# Nanobody substitutions against ribosomal protein bS20

The target was small ribosomal subunit protein bS20 from Bacillota.

Target sequence: MPNIKSAEKRMKTSAIQRLRNRSRRSALKTAVKKLEKAMGTGVDKAEELLAVTMKELDQAAAAGVIHKNTAARKKSRLMKKINALKQAAAE

Starting nanobody (VHH), numbered sequentially along the chain: QVQLVESGGGLVQPGGRLRLSCAASGFTSPIYMMQWYRQSPGTERELVAAIDMQGPGTDYGDSVKGRFTISRDNAKTTVYLEMNSLKPEDTATYYCSAEAGSGEYWGRGTQVTVSS

Predicted starting complex, target first:
């Protein structure tokens, strides 16, 4: 007897879960793109966007949307880029 | 502060139509999903429609497919529910919800009553 309904406070289907996961991946890609663009135009904006992007990477990994190792590598790469940008600006 | 404000509910005759709106404000994380749920007294809350705020994609509860349409206006951070061919069994409080960051957020609801 097929029945995927549960007594939870929200119903979840595999179709909605796939939509949610795709949307979360898209939001993450957008956040990373905005940060990388901001690195080319200014340190102040880049630092603001870095905090948002690091949070989104961690939350996506916790939700299983991306692998934790993928999140860790991306965070490390972004941190290295912004640190180099801050060093150049400090001259 | 985060707010979801529903509007557009009311009393309508069977066969009629209504358009609900849900305006979102105060979010600091990207909103990736918004949904409409409904609930009648003594029943479980039911998913009506869901929309991807980041790309193309919608989903609907079986009981409303073909009659209801969810849409969005990202410039206003607003989602809509166009309800056509309304039936008495559509009578409920309709709630807007949003998923952003790690959080889930809910509006206070708007009443839709379909009665002759």
């Amino acid at each position: 007897m097929p029945n995927i309904k549960s007594a939870e406070k929200r119903m979840k289907t595999s179709a909605i879960q796939r939509l949610r996961n795709r949307s979360r991946r898209s939001a993450l890609k957008t956040a990373v793109k905005k940060l990388e663009k901001a690195m080319g135009t200014g340190v102040d904006k880049a630092e603001e966007l870095l905090a948002v992007t690091m949070k989104e990477l961690d939350q996506a990994a916790a939700a299983g949307v991306i692998h934790k190792n993928t999140a860790a590598r991306k965070k490390s790469r972004l941190m290295k880029k912004i640190n180099a940008l801050k060093q150049a600006a400090a001259e | 502060q985060v707010q979801l404000v529903e509007s557009g509910g009311g009393l309508v005759q069977p066969g009629g139509r209504l358009r609900l709106s849900c305006a979102a404000s105060g979010f600091t994380s990207p909103i990736y999903m918004m949904q409409w749920y409904r609930q009648s007294p003594g029943t479980e809350r039911e998913l009506v429609a869901a929309i991807d705020m980041q790309g193309p994609g919608t989903d609907y509860g079986d009981s409303v497919k073909g009659r209801f349409t969810i849409s969005r206006d990202n410039a206003k951070t607003t989602v809509y529910l166009e309800m056509n061919s309304l039936k008495p069994e559509d009578t409920a409080t309709y709630y807007c919800s949003a998923e952003a960051g790690s959080g889930e957020y809910w509006g206070r609801g708007t009443q839709v009553t379909v009665s002759s």

All structures and outcomes below came from model predictions, and none was checked by experiment.

## CDR1 and the target surface around Ser23

The first design, p.Tyr32Asp, gave a large predicted loss. The binder's Tyr32, in CDR1, had rested against the target's Arg20, Ser23 and Arg24, hydrogen bonding to Arg24 and, through backbone, to Ser23. Aspartate might seem a natural partner for arginines, but the complex could no longer be modelled reliably. Charge was probably a poor replacement for the ring's surface.

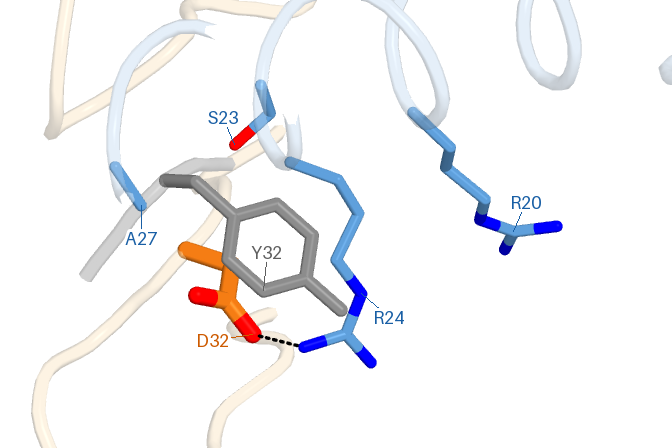
Binder p.Tyr32Asp beside target Arg20, Ser23, Arg24 and Ala27, with the old side chain gray, the new one orange and the target's residues blue. In every panel, a dashed line is a polar contact in that particular model; the text goes by what most predictions agree on, which may be fewer bonds.

With p.Pro30Tyr/p.Tyr32His, predicted affinity rose. In CDR1, Pro30 had touched only the target's Glu56, whereas Tyr30 also reached Thr30, Ala31, Lys34 and Val52 and made a backbone hydrogen bond with Glu56. His32 kept contact with the target's Ser23 and Arg24 but lost Arg20 and the hydrogen bonds. Tyr30's wider footprint may have helped, though neither substitution could be credited separately. The pair became the best design so far.

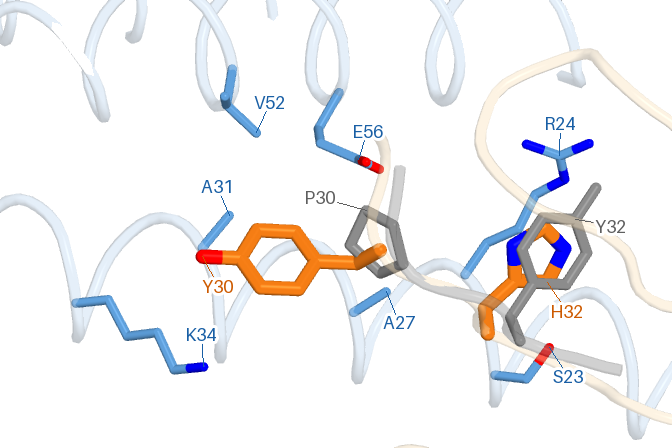
Binder p.Pro30Tyr/p.Tyr32His with target Ser23, Arg24, Ala27, Ala31, Lys34, Val52 and Glu56.

Adding p.His32Phe was computed to be unfavorable. The phenyl ring regained the target's Arg20, and the backbone hydrogen bond to Ser23 returned, as did a bond between the binder's Asp52 and that serine. These added contacts did not explain the loss, and His32 stayed.

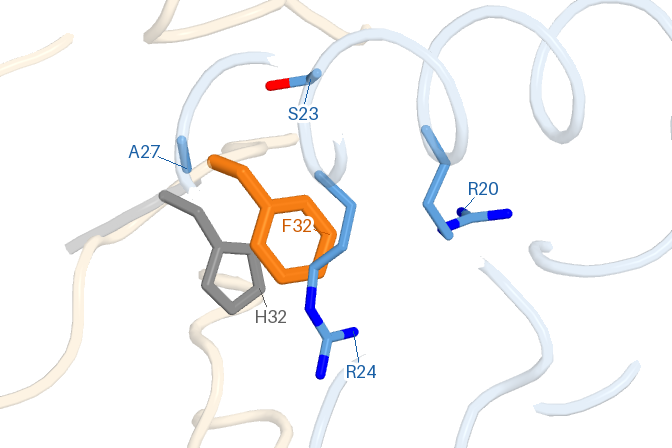
Binder p.His32Phe with target Arg20, Ser23, Arg24 and Ala27.

## CDR3, CDR1 and the region from Arg20 to Gln59

The p.Ser102Tyr design was predicted to bind worse than the best design so far. Ser102, in CDR3, had touched the target's Gln59, and tyrosine extended this to Arg24, Ala60 and Ala63. However, the neighboring binder residue Gly101 lost its backbone hydrogen bond to Arg24. Making room for the ring may have cost more than the new surface returned, so serine was kept.

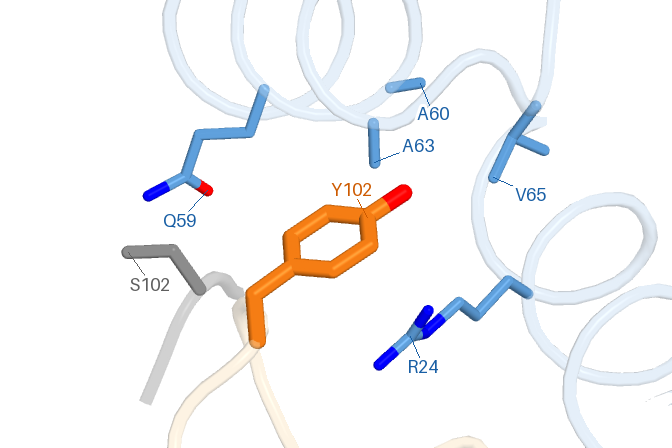
Binder p.Ser102Tyr with target Arg24, Gln59, Ala60, Ala63 and Val65.

Restoring the original ring with p.His32Tyr brought a predicted loss. Tyr32 added contact with the target's Ala27 and hydrogen bonds to Ser23 and Glu56. Meanwhile, the binder's Tyr30 lost the target's Lys34, and Gln54 in CDR2 lost its hydrogen bond to the target's Thr30. Local gains seemed to come at the expense of nearby contacts, and histidine remained.

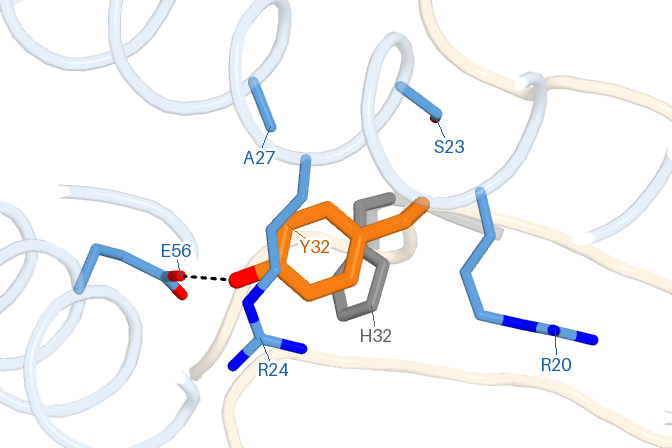
Binder p.His32Tyr with target Arg20, Ser23, Arg24, Ala27 and Glu56.

Predicted affinity fell with p.Ser29Arg. The CDR1 serine had only grazed the target's Lys55, Glu56 and Gln59. Arginine formed a salt bridge with Glu56 and a hydrogen bond to Gln59, but also put its positive charge near Lys55. That repulsion, along with the lost contact between the binder's Tyr30 and the target's Val52, may have outweighed the salt bridge. Ser29 was retained.

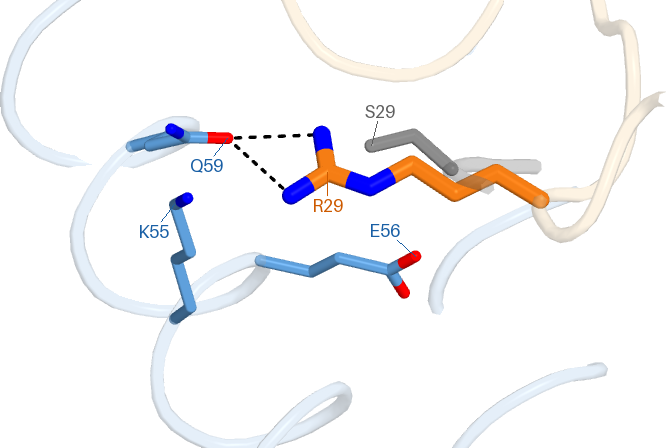
Binder p.Ser29Arg with target Lys55, Glu56 and Gln59.

The p.Met33Trp design was predicted to bind far worse and was dropped. Met33, in CDR1, had lain against the target's Ile16, Leu19 and Arg20, while tryptophan yielded no dependable bound structure. A flexible methionine can adapt to a helix surface in ways that a bulky, rigid indole probably could not.

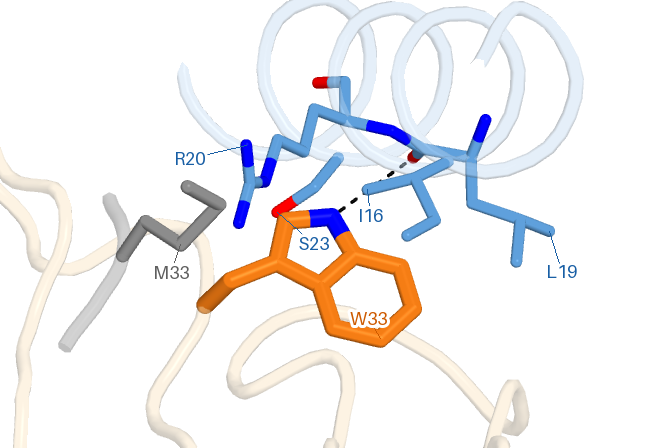
Binder p.Met33Trp with target Ile16, Leu19, Arg20 and Ser23.

For p.Gly101Leu, the result was a predicted gain. This CDR3 glycine had offered only a backbone hydrogen bond to the target's Arg24. Leucine gave that up and settled against Ala27, Leu28 and Glu56, plausibly covering nonpolar surface that glycine could not reach. The binder's Ser29 also gained a hydrogen bond to Glu56, and His32 a backbone bond to Ser23, although Tyr30 lost the target's Val52. Leu101 joined Tyr30 and His32 in the best design so far.

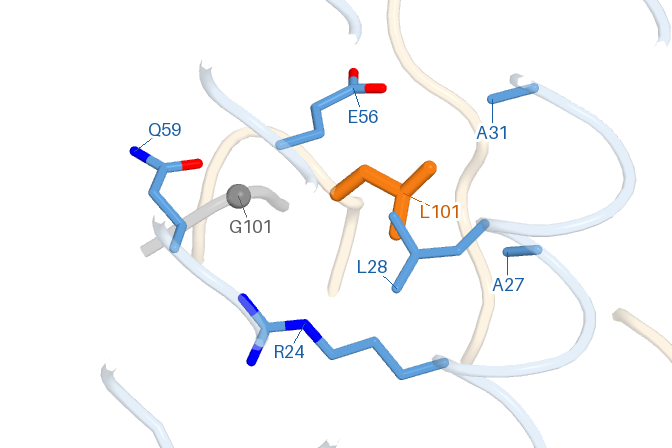
Binder p.Gly101Leu with target Arg24, Ala27, Leu28, Ala31, Glu56 and Gln59.

## CDR1 along the helix from Ile16 to Lys34

Enlarging the ring with p.Tyr30Trp was computed to be strongly unfavorable. Tyrosine had spanned the target's Thr30, Ala31 and Lys34, but tryptophan met Ala27 and Thr30 and missed the other two. The wider ring apparently could not sit in the same place on the helix, so Tyr30 stayed.

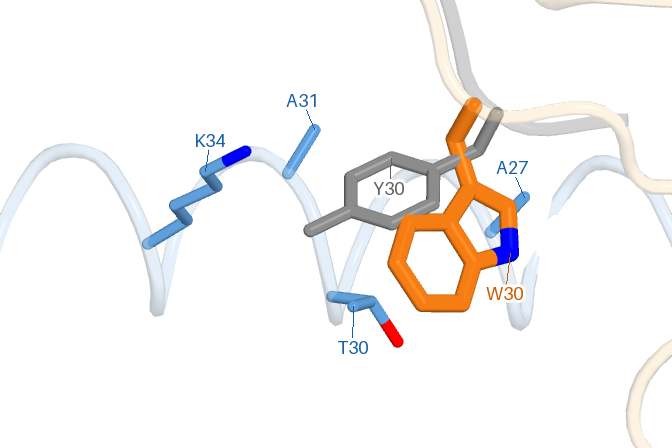
Binder p.Tyr30Trp with target Ala27, Thr30, Ala31 and Lys34.

The combination p.Tyr30Trp/p.His32Asp produced a large predicted loss and was discarded. It replaced the side chains that had covered the target's Thr30, Ala31 and Lys34 and its Ser23 and Arg24, and no trustworthy binding arrangement emerged. Tryptophan alone had already been very costly, so the aspartate's share was unclear.

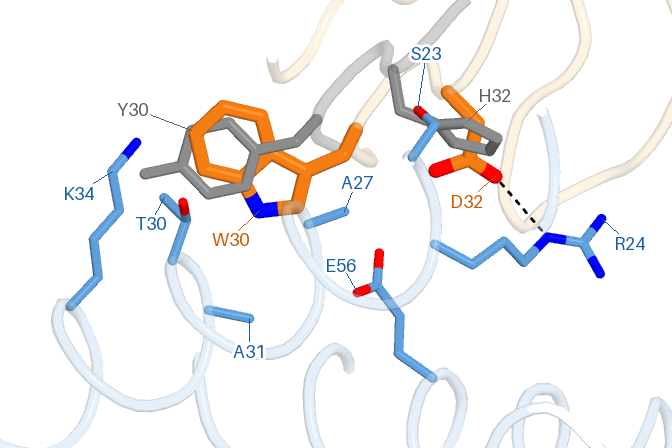
Binder p.Tyr30Trp/p.His32Asp with target Ser23, Arg24, Ala27, Thr30, Ala31, Lys34 and Glu56.

With p.Met33Phe, the nanobody was predicted to bind worse. Met33 now touched the target's Leu19, Arg20 and Ser23, and phenylalanine traded Ser23 for Ile16. The binder's Tyr30 lost Lys34 on the target, and framework Tyr37 lost a hydrogen bond to Arg20. As with tryptophan, a stiff ring seemed to fit less well than methionine, which was kept.

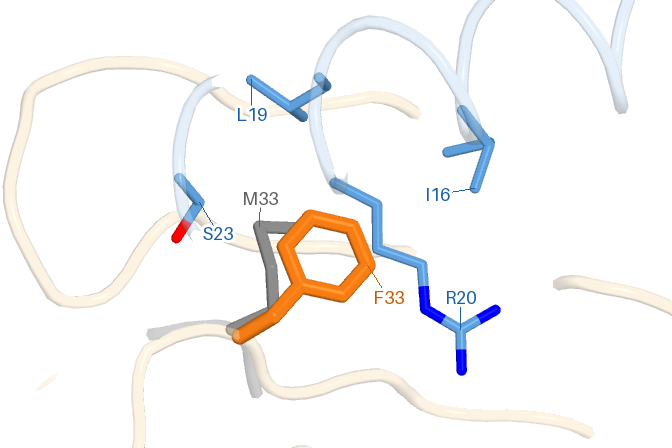
Binder p.Met33Phe with target Ile16, Leu19, Arg20 and Ser23.

Predicted affinity fell sharply with p.Tyr30Gly, which was not carried forward. Tyrosine's contacts with the target's Thr30, Ala31 and Lys34 disappeared, and glycine made no lasting ones of its own. This suggested that the side chain supplied important contact surface, though glycine may also have loosened the loop.

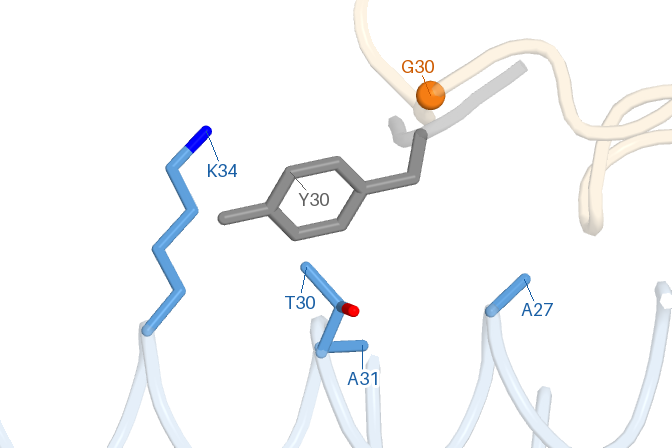
Binder p.Tyr30Gly with target Ala27, Thr30, Ala31 and Lys34.

Next came p.His32Phe, now alongside Leu101, and it was computed to be favorable. Phenylalanine kept histidine's contacts with the target's Ser23 and Arg24, including the backbone hydrogen bond, and added Arg20. The binder's Gln54 gained contact with Ser23, while framework Gln35 and Tyr37 lost hydrogen bonds to Arg20.

The same substitution had given a predicted loss beside Gly101, although the ring touched the same residues both times. Leu101 may have changed how the two loops sat together, but the contacts did not settle this. Phe32 entered the best design so far.

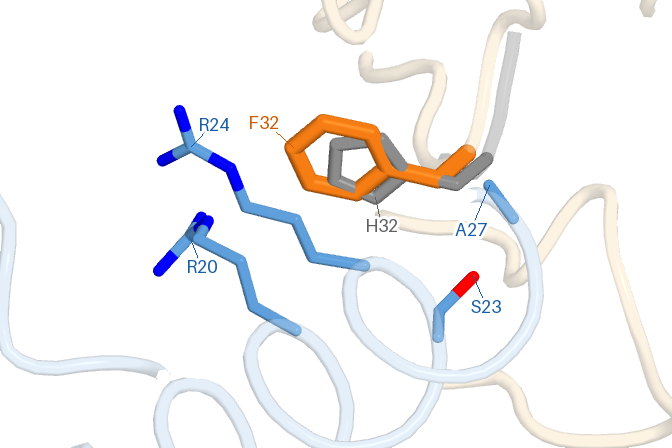
Binder p.His32Phe with target Arg20, Ser23, Arg24 and Ala27.

The p.Tyr30Ile design left predicted affinity about unchanged. Isoleucine held the target's Thr30 and Ala31 and exchanged Lys34 for Ala27. An aromatic ring was therefore apparently unnecessary. Ala31 may have mattered more than Lys34, since tyrosine and isoleucine both reached it while tryptophan and glycine did not. With no clear gain, Tyr30 remained.

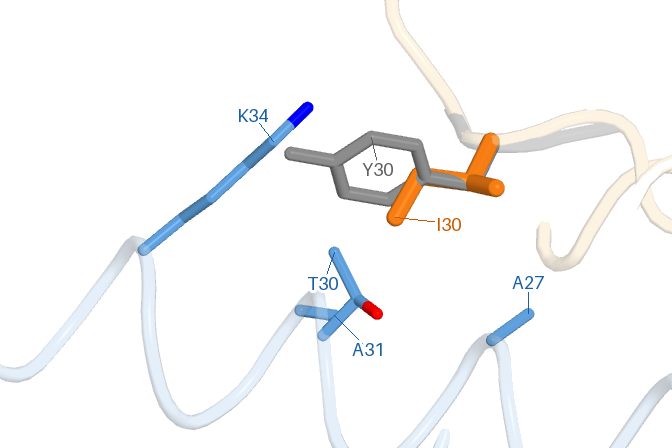
Binder p.Tyr30Ile with target Ala27, Thr30, Ala31 and Lys34.

## The target's charged residues Arg20 and Glu56

Removing a CDR3 charge with p.Glu99Gln led to a predicted loss. Glu99 had formed a salt bridge with the target's Arg20, and the similarly sized glutamine kept contact but offered only a neutral hydrogen bond. The binder's Phe32 also lost its backbone bond to the target's Ser23. The charge itself probably mattered, and glutamate stayed.

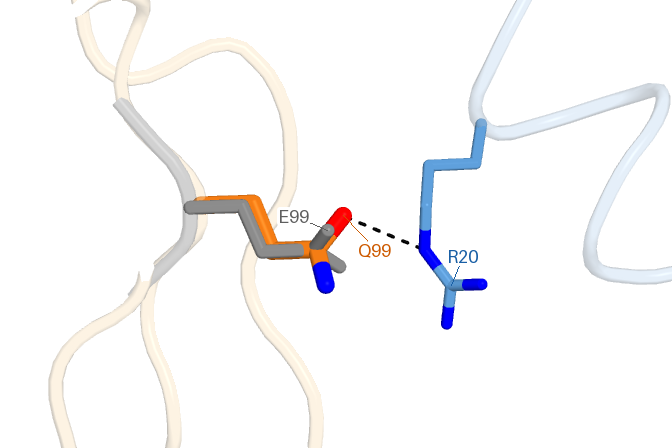
Binder p.Glu99Gln with target Arg20.

The p.Ser29His/p.Phe32Leu design was predicted to bind much worse and was set aside. His29 lost serine's hydrogen bond to the target's Glu56 and only brushed Val52. Leu32 kept the target's Ser23 and Arg24 but not Arg20. The nanobody also shifted, with its Leu101 leaving the target's Ala27 and Leu28 for Lys55. Losing that nonpolar contact may have contributed, but the two substitutions' effects could not be separated.

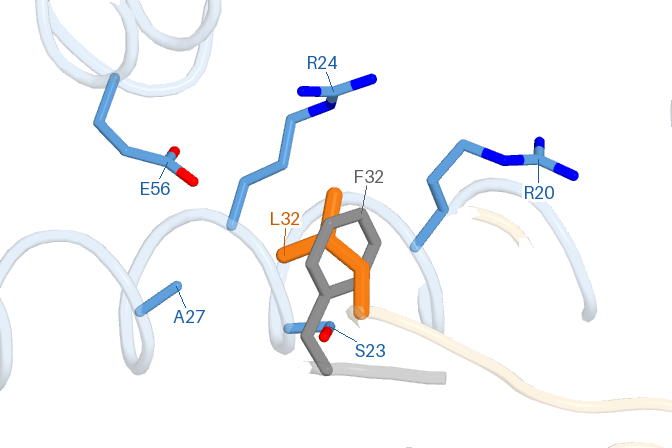
Binder p.Phe32Leu with target Arg20, Ser23, Arg24, Ala27 and Glu56.

## The interface as a whole

The best design overall carried p.Pro30Tyr/p.Tyr32Phe/p.Gly101Leu. It was predicted to bind far better than the starting nanobody, and its interface was modelled with confidence.

Final sequence: QVQLVESGGGLVQPGGRLRLSCAASGFTSYIFMMQWYRQSPGTERELVAAIDMQGPGTDYGDSVKGRFTISRDNAKTTVYLEMNSLKPEDTATYYCSAEALSGEYWGRGTQVTVSS

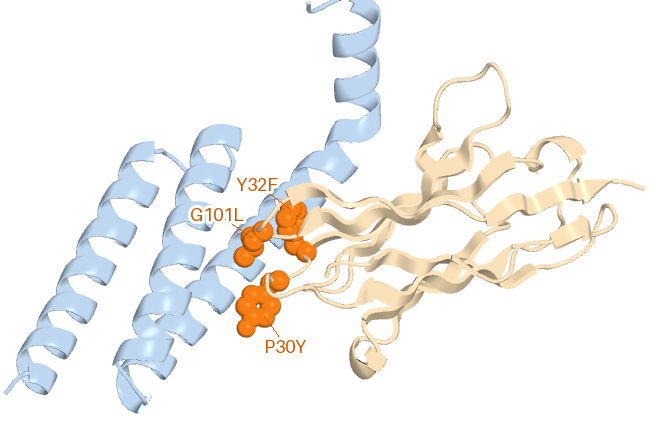
The whole final complex, with the target pale blue, the binder pale orange and the side chains that differ from the start shown as orange spheres.

The predictions favored a binder that covered the target's helical surface from Ile16 to Lys34 and reached across to Glu56. Binder position 30 needed a side chain that fitted against the target's Thr30 and Ala31, with tyrosine and isoleucine about equal. Leucine at 101 suited the target's Ala27 and Leu28. With that leucine present, phenylalanine was preferred to histidine at 32, over the target's Arg20, Ser23 and Arg24. Flexible Met33 was favored against the target's Leu19 and Arg20, negatively charged Glu99 opposite Arg20, and small serines at 29 and 102. In CDR2, Asp52, Gln54 and Asp59 also contacted the target but were never varied.

The predictions argued against tryptophan or glycine at binder position 30, aspartate at 32, phenylalanine or tryptophan at 33, glutamine at 99, tyrosine at 102, and arginine at 29 near the target's Lys55. They generally favored side chains that fitted without displacing neighboring contacts, and the preferred ring at 32 depended on what occupied position 101.